Engineer: The target is a hemerythrin-like metal-binding protein from Candidatus Sulfopaludibacter sp. SbA4, possibly just one domain. The site is mostly helical, with some loop residues, and the binder is a nanobody.

Target sequence: MITETEKHVIFPWRDAYSVGMPEIDNQHKGLIRLINELQSAMMEGNGKNVLAGIMDDLVRYTESHFAFEEAMMRKRGYSQLAAHSAEHKRLTGQVCELRDKFRGGKVTISMEVMKFLKDWLADHILNRDQAYAKELNGR

Starting nanobody: EVQLVESGGGLVQAGGSLRLSCVASGIEASYASRAWYRQPPGNERDWVATIKYYKRKYADSVKGRFTVSRDNAKNTLYLQMNSLEPEDTATYYCWDGINEIWGQGTLVTVSS

In silico complex, binder last:
């Protein structure tokens, strides 16, 4: 097995991101890795088609992850599911718009975009996802 | 759930060819990094090939004989193995670097 030394990344995992649910934590780590991959590809000088492909992966992963979270919240009766789902729709709209603007040449992938993506995910995990963790894990 | 399923392994004579497939299902990030590894009987799992975006890299032992590719529309990673040697006998595993998961493996046996 080839082992790589861990690289400097814009978005390292923090223990504070855990919601105490291993499958969801793994998906959050997957999203984080996709964001770091976008930065790495940009720093390596990859062209528009490579960056667009990673953006497509990020959008698809986001949609699947939010659907998984909502199914879990519904199954376990989370009291604020409707508000959380509305937040998911807003966040999905933001990342989809970014992907579309990038493909249309209206925006480039920059450090400002990378900071936006980090905050976009981290703020949701730390605020909205911690709320369902507190309610559901305390039962 | 994310799942990787390999297929295409079997018994082949030295000098022959096989094509392995790895189908991904569940939460999908197929454009990013995917890899093949192999584990010879009684040995450690060794890296074989990686595909990342458009870049392909190979272990020295398989360069010129093996080709990694993918079809993102089918969520499938391929390993074309030509000029097989008995030393290529191993269980071959697919790896997804985004989810950090392995498939169950497919056995390739190369007889002399």
């Amino acid at each position: 097995m080839i082992t790589e030394t861990e690289k400097h990344v814009i978005f390292p995992w923090r223990d504070a991101y855990s919601v105490g649910m291993p499958e969801i934590d793994n998906q959050h780590k997957g999203l984080i890795r996709l964001i770091n991959e976008l930065q790495s590809a940009m720093m390596e000088g990859n062209g528009k088609n490579v960056l667009a492909g990673i953006m497509d992966d990020l959008v698809r992963y986001t949609e699947s992850h939010f659907a998984f979270e909502e199914a879990m919240m519904r199954k376990r009766g989370y009291s604020q599911l409707a508000a959380h789902s509305a937040e998911h729709k807003r966040l999905t709209g933001q990342v989809c718009e970014l992907r579309d603007k990038f493909r249309g040449g209206k925006v480039t992938i920059s450090m400002e975009v990378m900071k936006f993506l980090k905050d976009w995910l981290a703020d949701h995990i730390l605020n909205r996802d911690q709320a369902y963790a507190k309610e559901l894990n305390g039962r | 759930e994310v799942q990787l399923v390999e297929s295409g392994g079997g018994l082949v004579q030295a000098g022959g060819s096989l094509r392995l497939s790895c189908v991904a299902s569940g939460i999908e990030a197929s454009y990013a990094s995917r890899a093949w590894y192999r584990q010879p009987p009684g040995n450690e799992r060794d890296w074989v090939a990686t595909i990342k975006y458009y870049k392909r890299k190979y272990a020295d032992s398989v360069k010129g004989r093996f080709t990694v590719s993918r079809d993102n529309a089918k969520n499938t990673l391929y390993l074309q193995m030509n000029s097989l040697e008995p030393e290529d006998t191993a269980t071959y595993y697919c790896w997804d670097g985004i989810n950090e998961i392995w498939g169950q493996g497919t056995l390739v046996t190369v007889s002399s």

Analyst: All structures and binding outcomes here are computational predictions, not measurements. Numbering runs sequentially along each chain, without an antibody scheme.

Engineer: The starting design is our incumbent. What does Y53F do in CDR2?

Analyst: Its predicted effect is strongly negative. Binder Tyr53 hydrogen-bonds to target Glu37 and rests against Val50 and Ile54. Phenylalanine lacks only the hydroxyl, yet yields no reliable pose, suggesting that group helps anchor the loop.

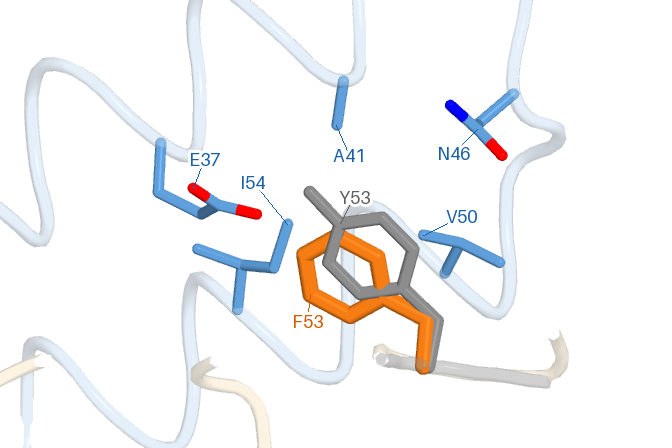
Y53F is overlaid on the earlier pose near target Glu37, Val50 and Ile54, with the old side chain gray, the new orange and target residues blue. In every panel, a dashed line is a polar contact in that particular model; some don't hold up in repeat predictions, and the text doesn't count them.

Engineer: And next door, Y54D?

Analyst: That candidate is superior by the score and becomes the incumbent. Tyrosine hydrogen-bonds to target Asn46 and lies against Val50; aspartate only grazes Val50. Framework Tyr37 also leaves target Met1. These losses don't explain the gain.

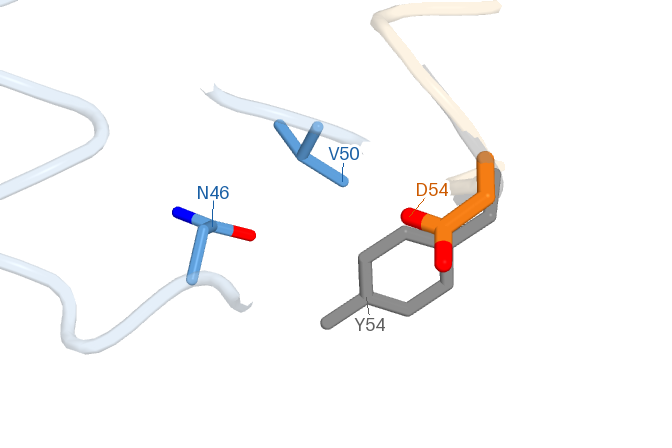
Y54D is shown with target Asn46 and Val50.

Engineer: What about E100W in CDR3?

Analyst: It is inferior by the score. Tryptophan still leans on target Arg33 but cannot form glutamate's salt bridge. Losing that charge pair probably outweighs the contacts gained elsewhere.

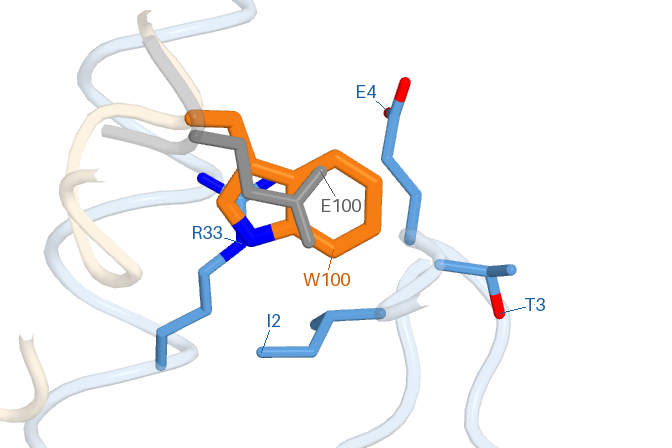
E100W appears with target Ile2, Thr3, Glu4 and Arg33.

Engineer: Suppose we combine Y53R/E100G?

Analyst: The predicted effect is very negative, with no trustworthy placement. The pair removes both the tyrosine bonded to target Glu37 and the salt bridge to Arg33, so neither edit can be blamed alone.

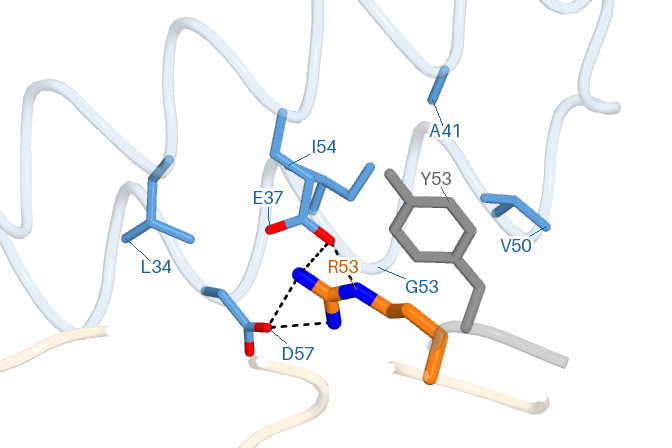
Y53R is drawn near target Glu37, Ala41, Val50 and Ile54.

Engineer: How does I27T/Y53L fare?

Analyst: By the score it is far inferior, and its pose is uncertain. In CDR1, threonine offers less nonpolar surface than isoleucine, which meets target Gln27, Tyr61 and Ser64. Leucine cannot hydrogen-bond to target Glu37. Either could contribute.

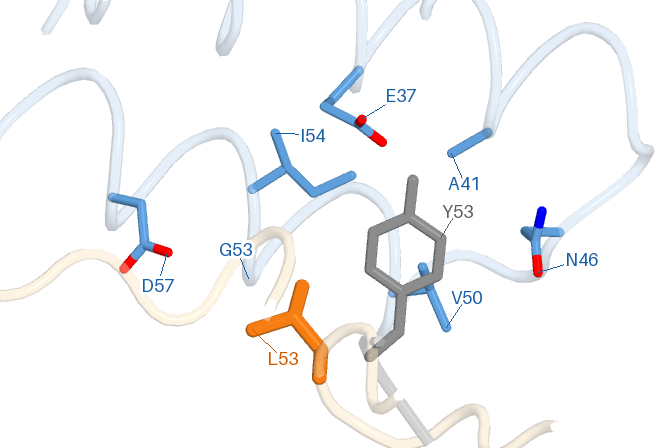
Y53L is shown among target Glu37, Ala41, Val50 and Ile54.

Engineer: And I27H on its own?

Analyst: The predicted effect is negative. Histidine gives up isoleucine's packing and merely brushes target Arg60 and Ser64. The pose shifts, and binder Ser30 loses its backbone bond to target Asp57. A polar ring seems a poor fit here.

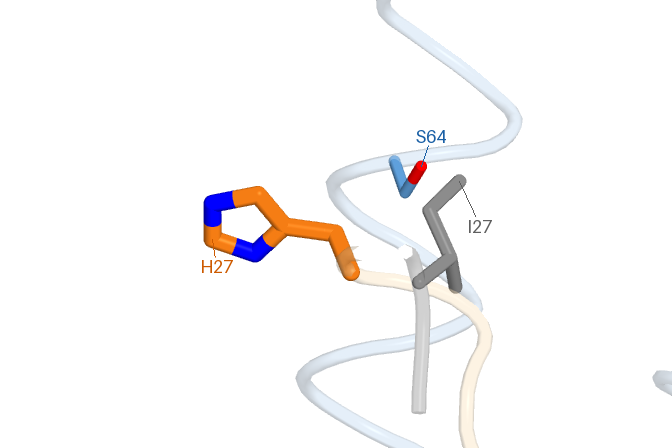
I27H is shown near target Ser64, with the old binder overlaid on the new pose.

Engineer: What happens with I27V/N99F?

Analyst: The incumbent stays, as this candidate is inferior by the score. The shorter valine makes no lasting contact. In CDR3, phenylalanine trades asparagine's hydrogen bond to target Tyr61 for packing against Gly30 and Tyr61. Binder Ala32 also loses its backbone bond to target Asp57, so the cause is unresolved.

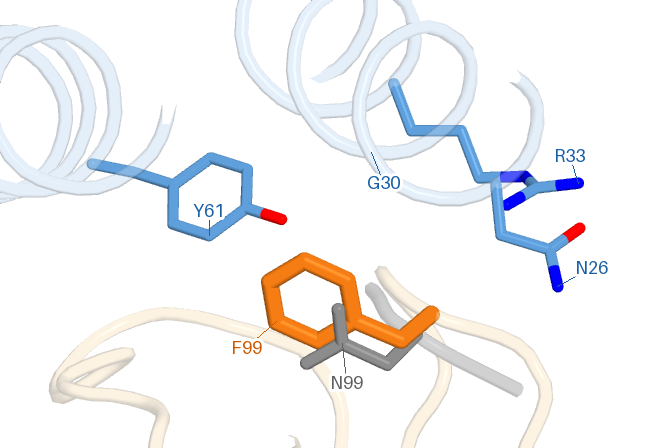
N99F appears with target Asn26, Gly30, Arg33 and Tyr61.

Engineer: Does A32I in CDR1 change anything?

Analyst: The predicted effect is neutral. Isoleucine keeps the backbone bond to target Asp57 and adds contact with Leu34, Glu37 and Ile54. There is apparently room, but filling it brings no clear reward.

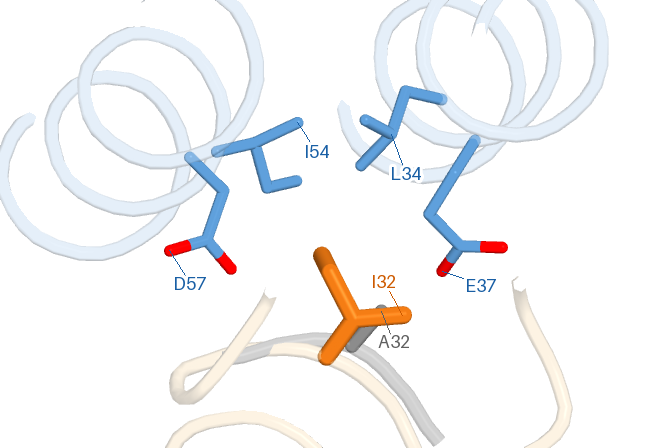
A32I is drawn with target Leu34, Glu37, Ile54 and Asp57.

Engineer: What about A29V/Y53N?

Analyst: It is inferior by a wide margin in the score. Valine in CDR1 keeps alanine's contacts with target Asp57 and Tyr61 but loses Leu34. Asparagine retains only Val50 from tyrosine's contacts, perhaps being too short to reach Glu37. That fits the other Tyr53 replacements, though this pair doesn't isolate it.

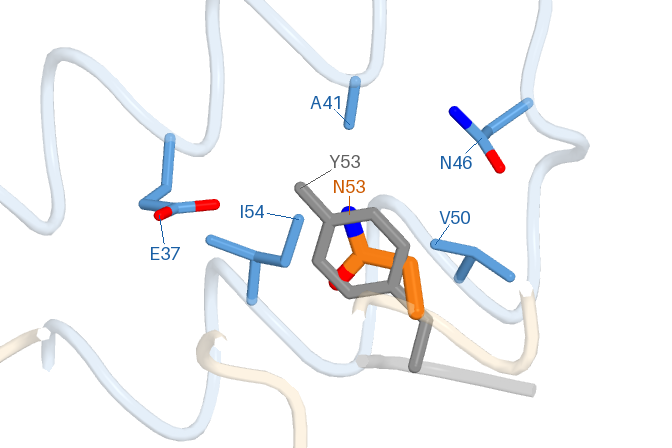
Y53N is shown near target Glu37, Ala41, Val50 and Ile54.

Engineer: And K57T in CDR2?

Analyst: It is level with the incumbent by the score. Neither lysine nor threonine holds a target contact, which probably explains the indifference.

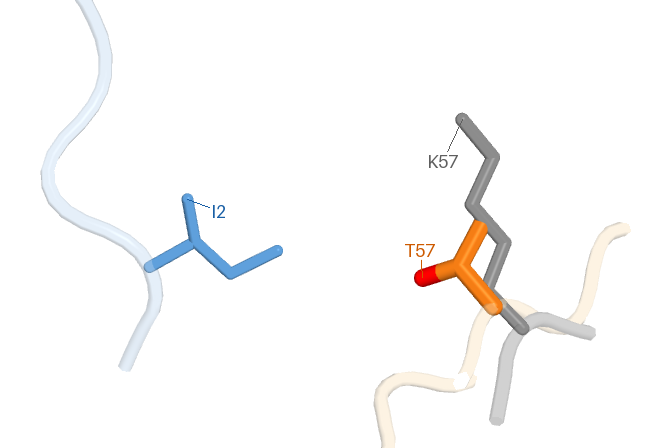
K57T appears with target Ile2.

Engineer: What does N99Y do?

Analyst: The predicted effect is sharply negative, and no dependable pose emerges. Binder Asn99 hydrogen-bonds to target Tyr61; a bulky ring may be unable to reproduce that geometry, even with a hydroxyl.

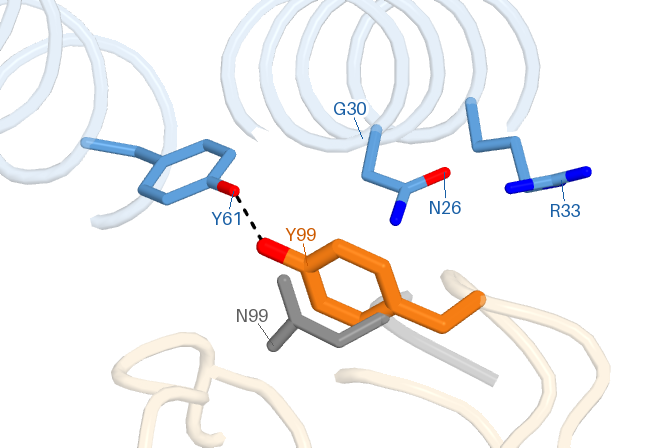
N99Y is drawn with target Asn26, Gly30, Arg33 and Tyr61.

Engineer: How about K57R?

Analyst: The score is essentially unchanged. Arginine keeps the positive charge and, like lysine, finds no consistent partner on the target.

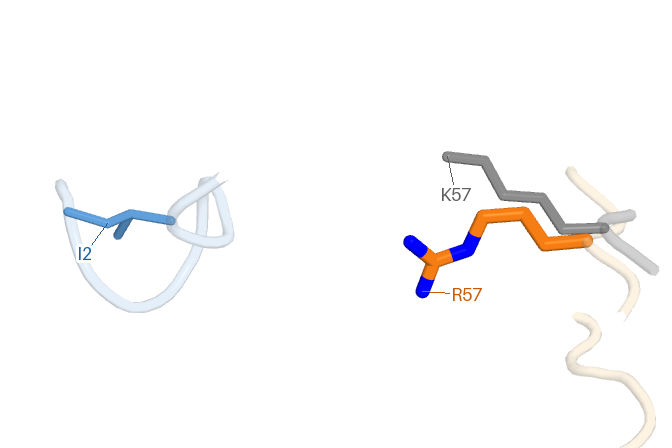
K57R is shown with target Ile2.

Engineer: And the pair E28T/G97Y?

Analyst: The predicted effect is positive, making this the incumbent. In CDR1, glutamate skims target Asp57 and Tyr61, while threonine skims only Tyr61, possibly easing charge repulsion. In CDR3, glycine hardly meets target Arg33, whereas tyrosine rests against Thr3. Binder Tyr31 also gains target Ile54. The credit can't be divided.

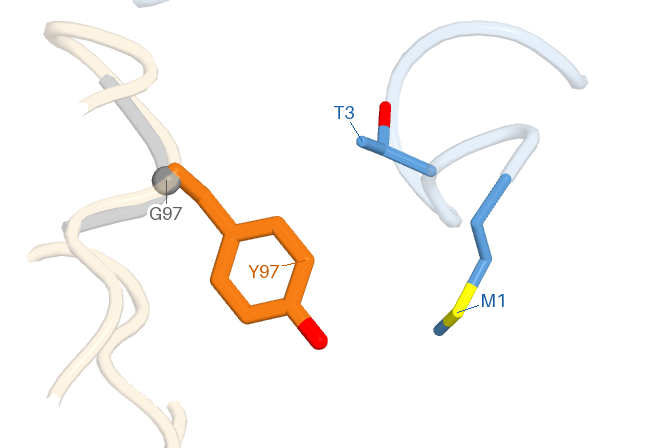
G97Y appears with target Met1 and Thr3.

Engineer: What comes of A29F/Y31F in CDR1?

Analyst: That candidate is inferior by the score. Phe29 adds target Tyr61 to alanine's contacts, and Phe31 preserves tyrosine's. However, binder Tyr53 loses its hydrogen bond to target Glu37, hinting that the pair disturbs the neighboring loop.

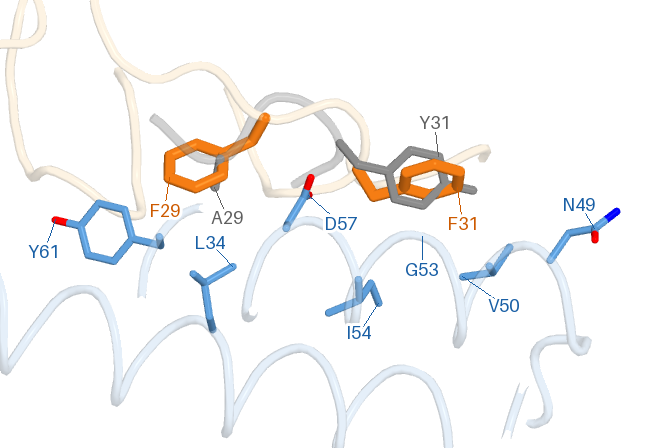
A29F/Y31F is drawn with target Leu34, Val50, Gly53, Ile54, Asp57 and Tyr61.

Engineer: And S33T/N99P?

Analyst: Here the predicted effect is negative. The light touch of CDR1 position 33 moves from target Glu37 to Ile2. Proline loses asparagine's bond to target Tyr61, and the backbone bond to Arg33 passes from binder Ile98 to Tyr97. Proline may be reshaping CDR3, though it isn't tested alone.

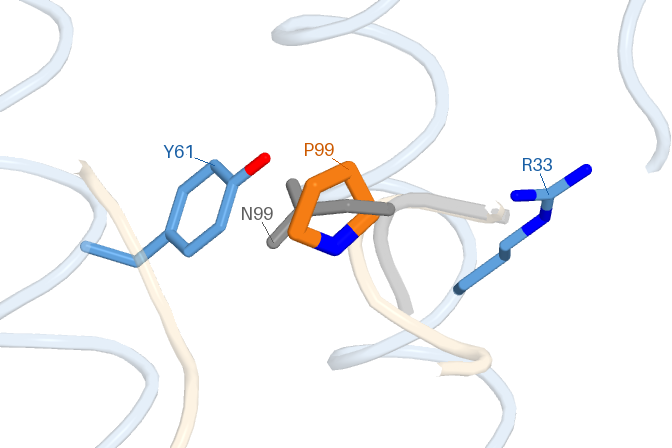
N99P is shown with target Arg33 and Tyr61.

Engineer: What about S33T/I98V?

Analyst: By the score, it roughly ties. Threonine now hydrogen-bonds to target Glu37, perhaps offsetting the bond binder Tyr53 loses. Valine drops isoleucine's packing against target Arg33 but keeps the backbone bond, plus Gly30, Leu34 and Tyr61. Binder Tyr97 leaves target Thr3. The edits aren't kept.

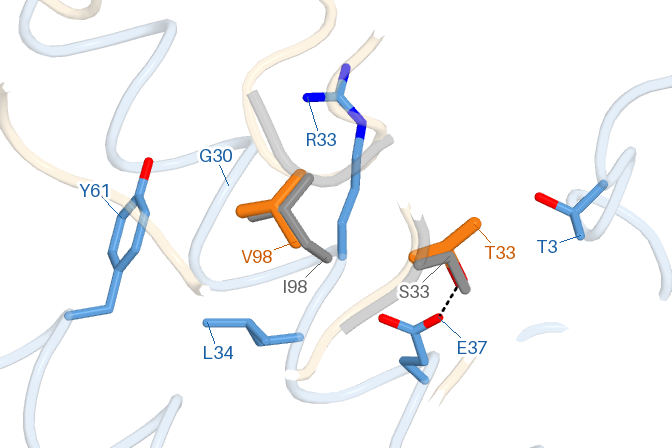
S33T/I98V appears with target Gly30, Arg33, Leu34, Glu37 and Tyr61.

Engineer: And A32T?

Analyst: It is superior by the score and takes over as incumbent. Threonine keeps alanine's backbone bond to target Asp57, while framework Tyr37 gains a hydrogen bond to the backbone of target Met1. A subtle repositioning may help, but the local contacts don't explain why threonine outperforms alanine when isoleucine doesn't.

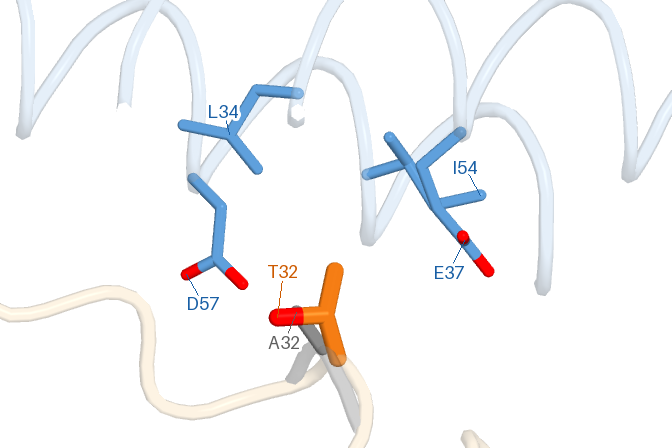
A32T is drawn with target Leu34, Glu37, Ile54 and Asp57.

Engineer: Which design is best overall?

Analyst: The one carrying E28T/A32T/Y54D/G97Y. It is far superior to the start by the score, with a confidently predicted interface.

Final nanobody: EVQLVESGGGLVQAGGSLRLSCVASGITASYTSRAWYRQPPGNERDWVATIKYDKRKYADSVKGRFTVSRDNAKNTLYLQMNSLEPEDTATYYCWDYINEIWGQGTLVTVSS

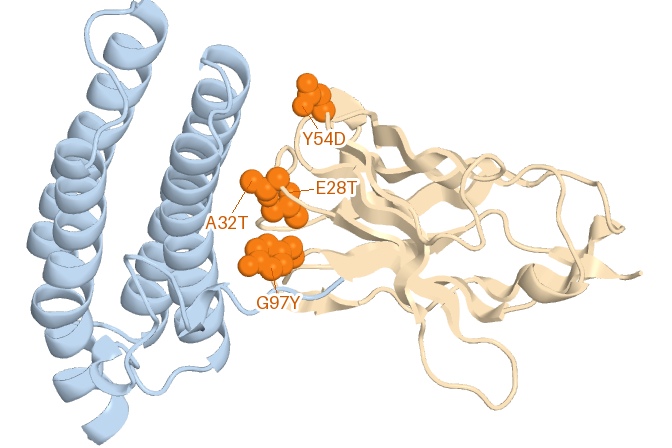
The final complex shows the target in pale blue, the binder in pale orange and the changed side chains as orange spheres.

Engineer: So what does this target want?

Analyst: The predictions favor tyrosine at binder position 53, whose ring covers target Val50 and Ile54 while its hydroxyl reaches Glu37. Binder Lys52 also pairs with Glu37. In CDR1, they favor Ile27 against target Tyr61 and Phe68, a compact Ala29, and backbone bonds from positions 30 to 32 to target Asp57. In CDR3, they favor a branched hydrophobe at 98 over target Leu34, asparagine at 99 for target Tyr61, and glutamate at 100 for target Arg33.

Binder Asp54, Thr32 and the Thr28/Tyr97 pair are favored for less certain reasons, and Tyr97's contact with target Thr3 doesn't persist in the final model. Position 57 tolerates both replacements tried. The predictions argue against replacing Tyr53, putting rings at 27 or 99, and trading the Arg33 salt bridge for bulk.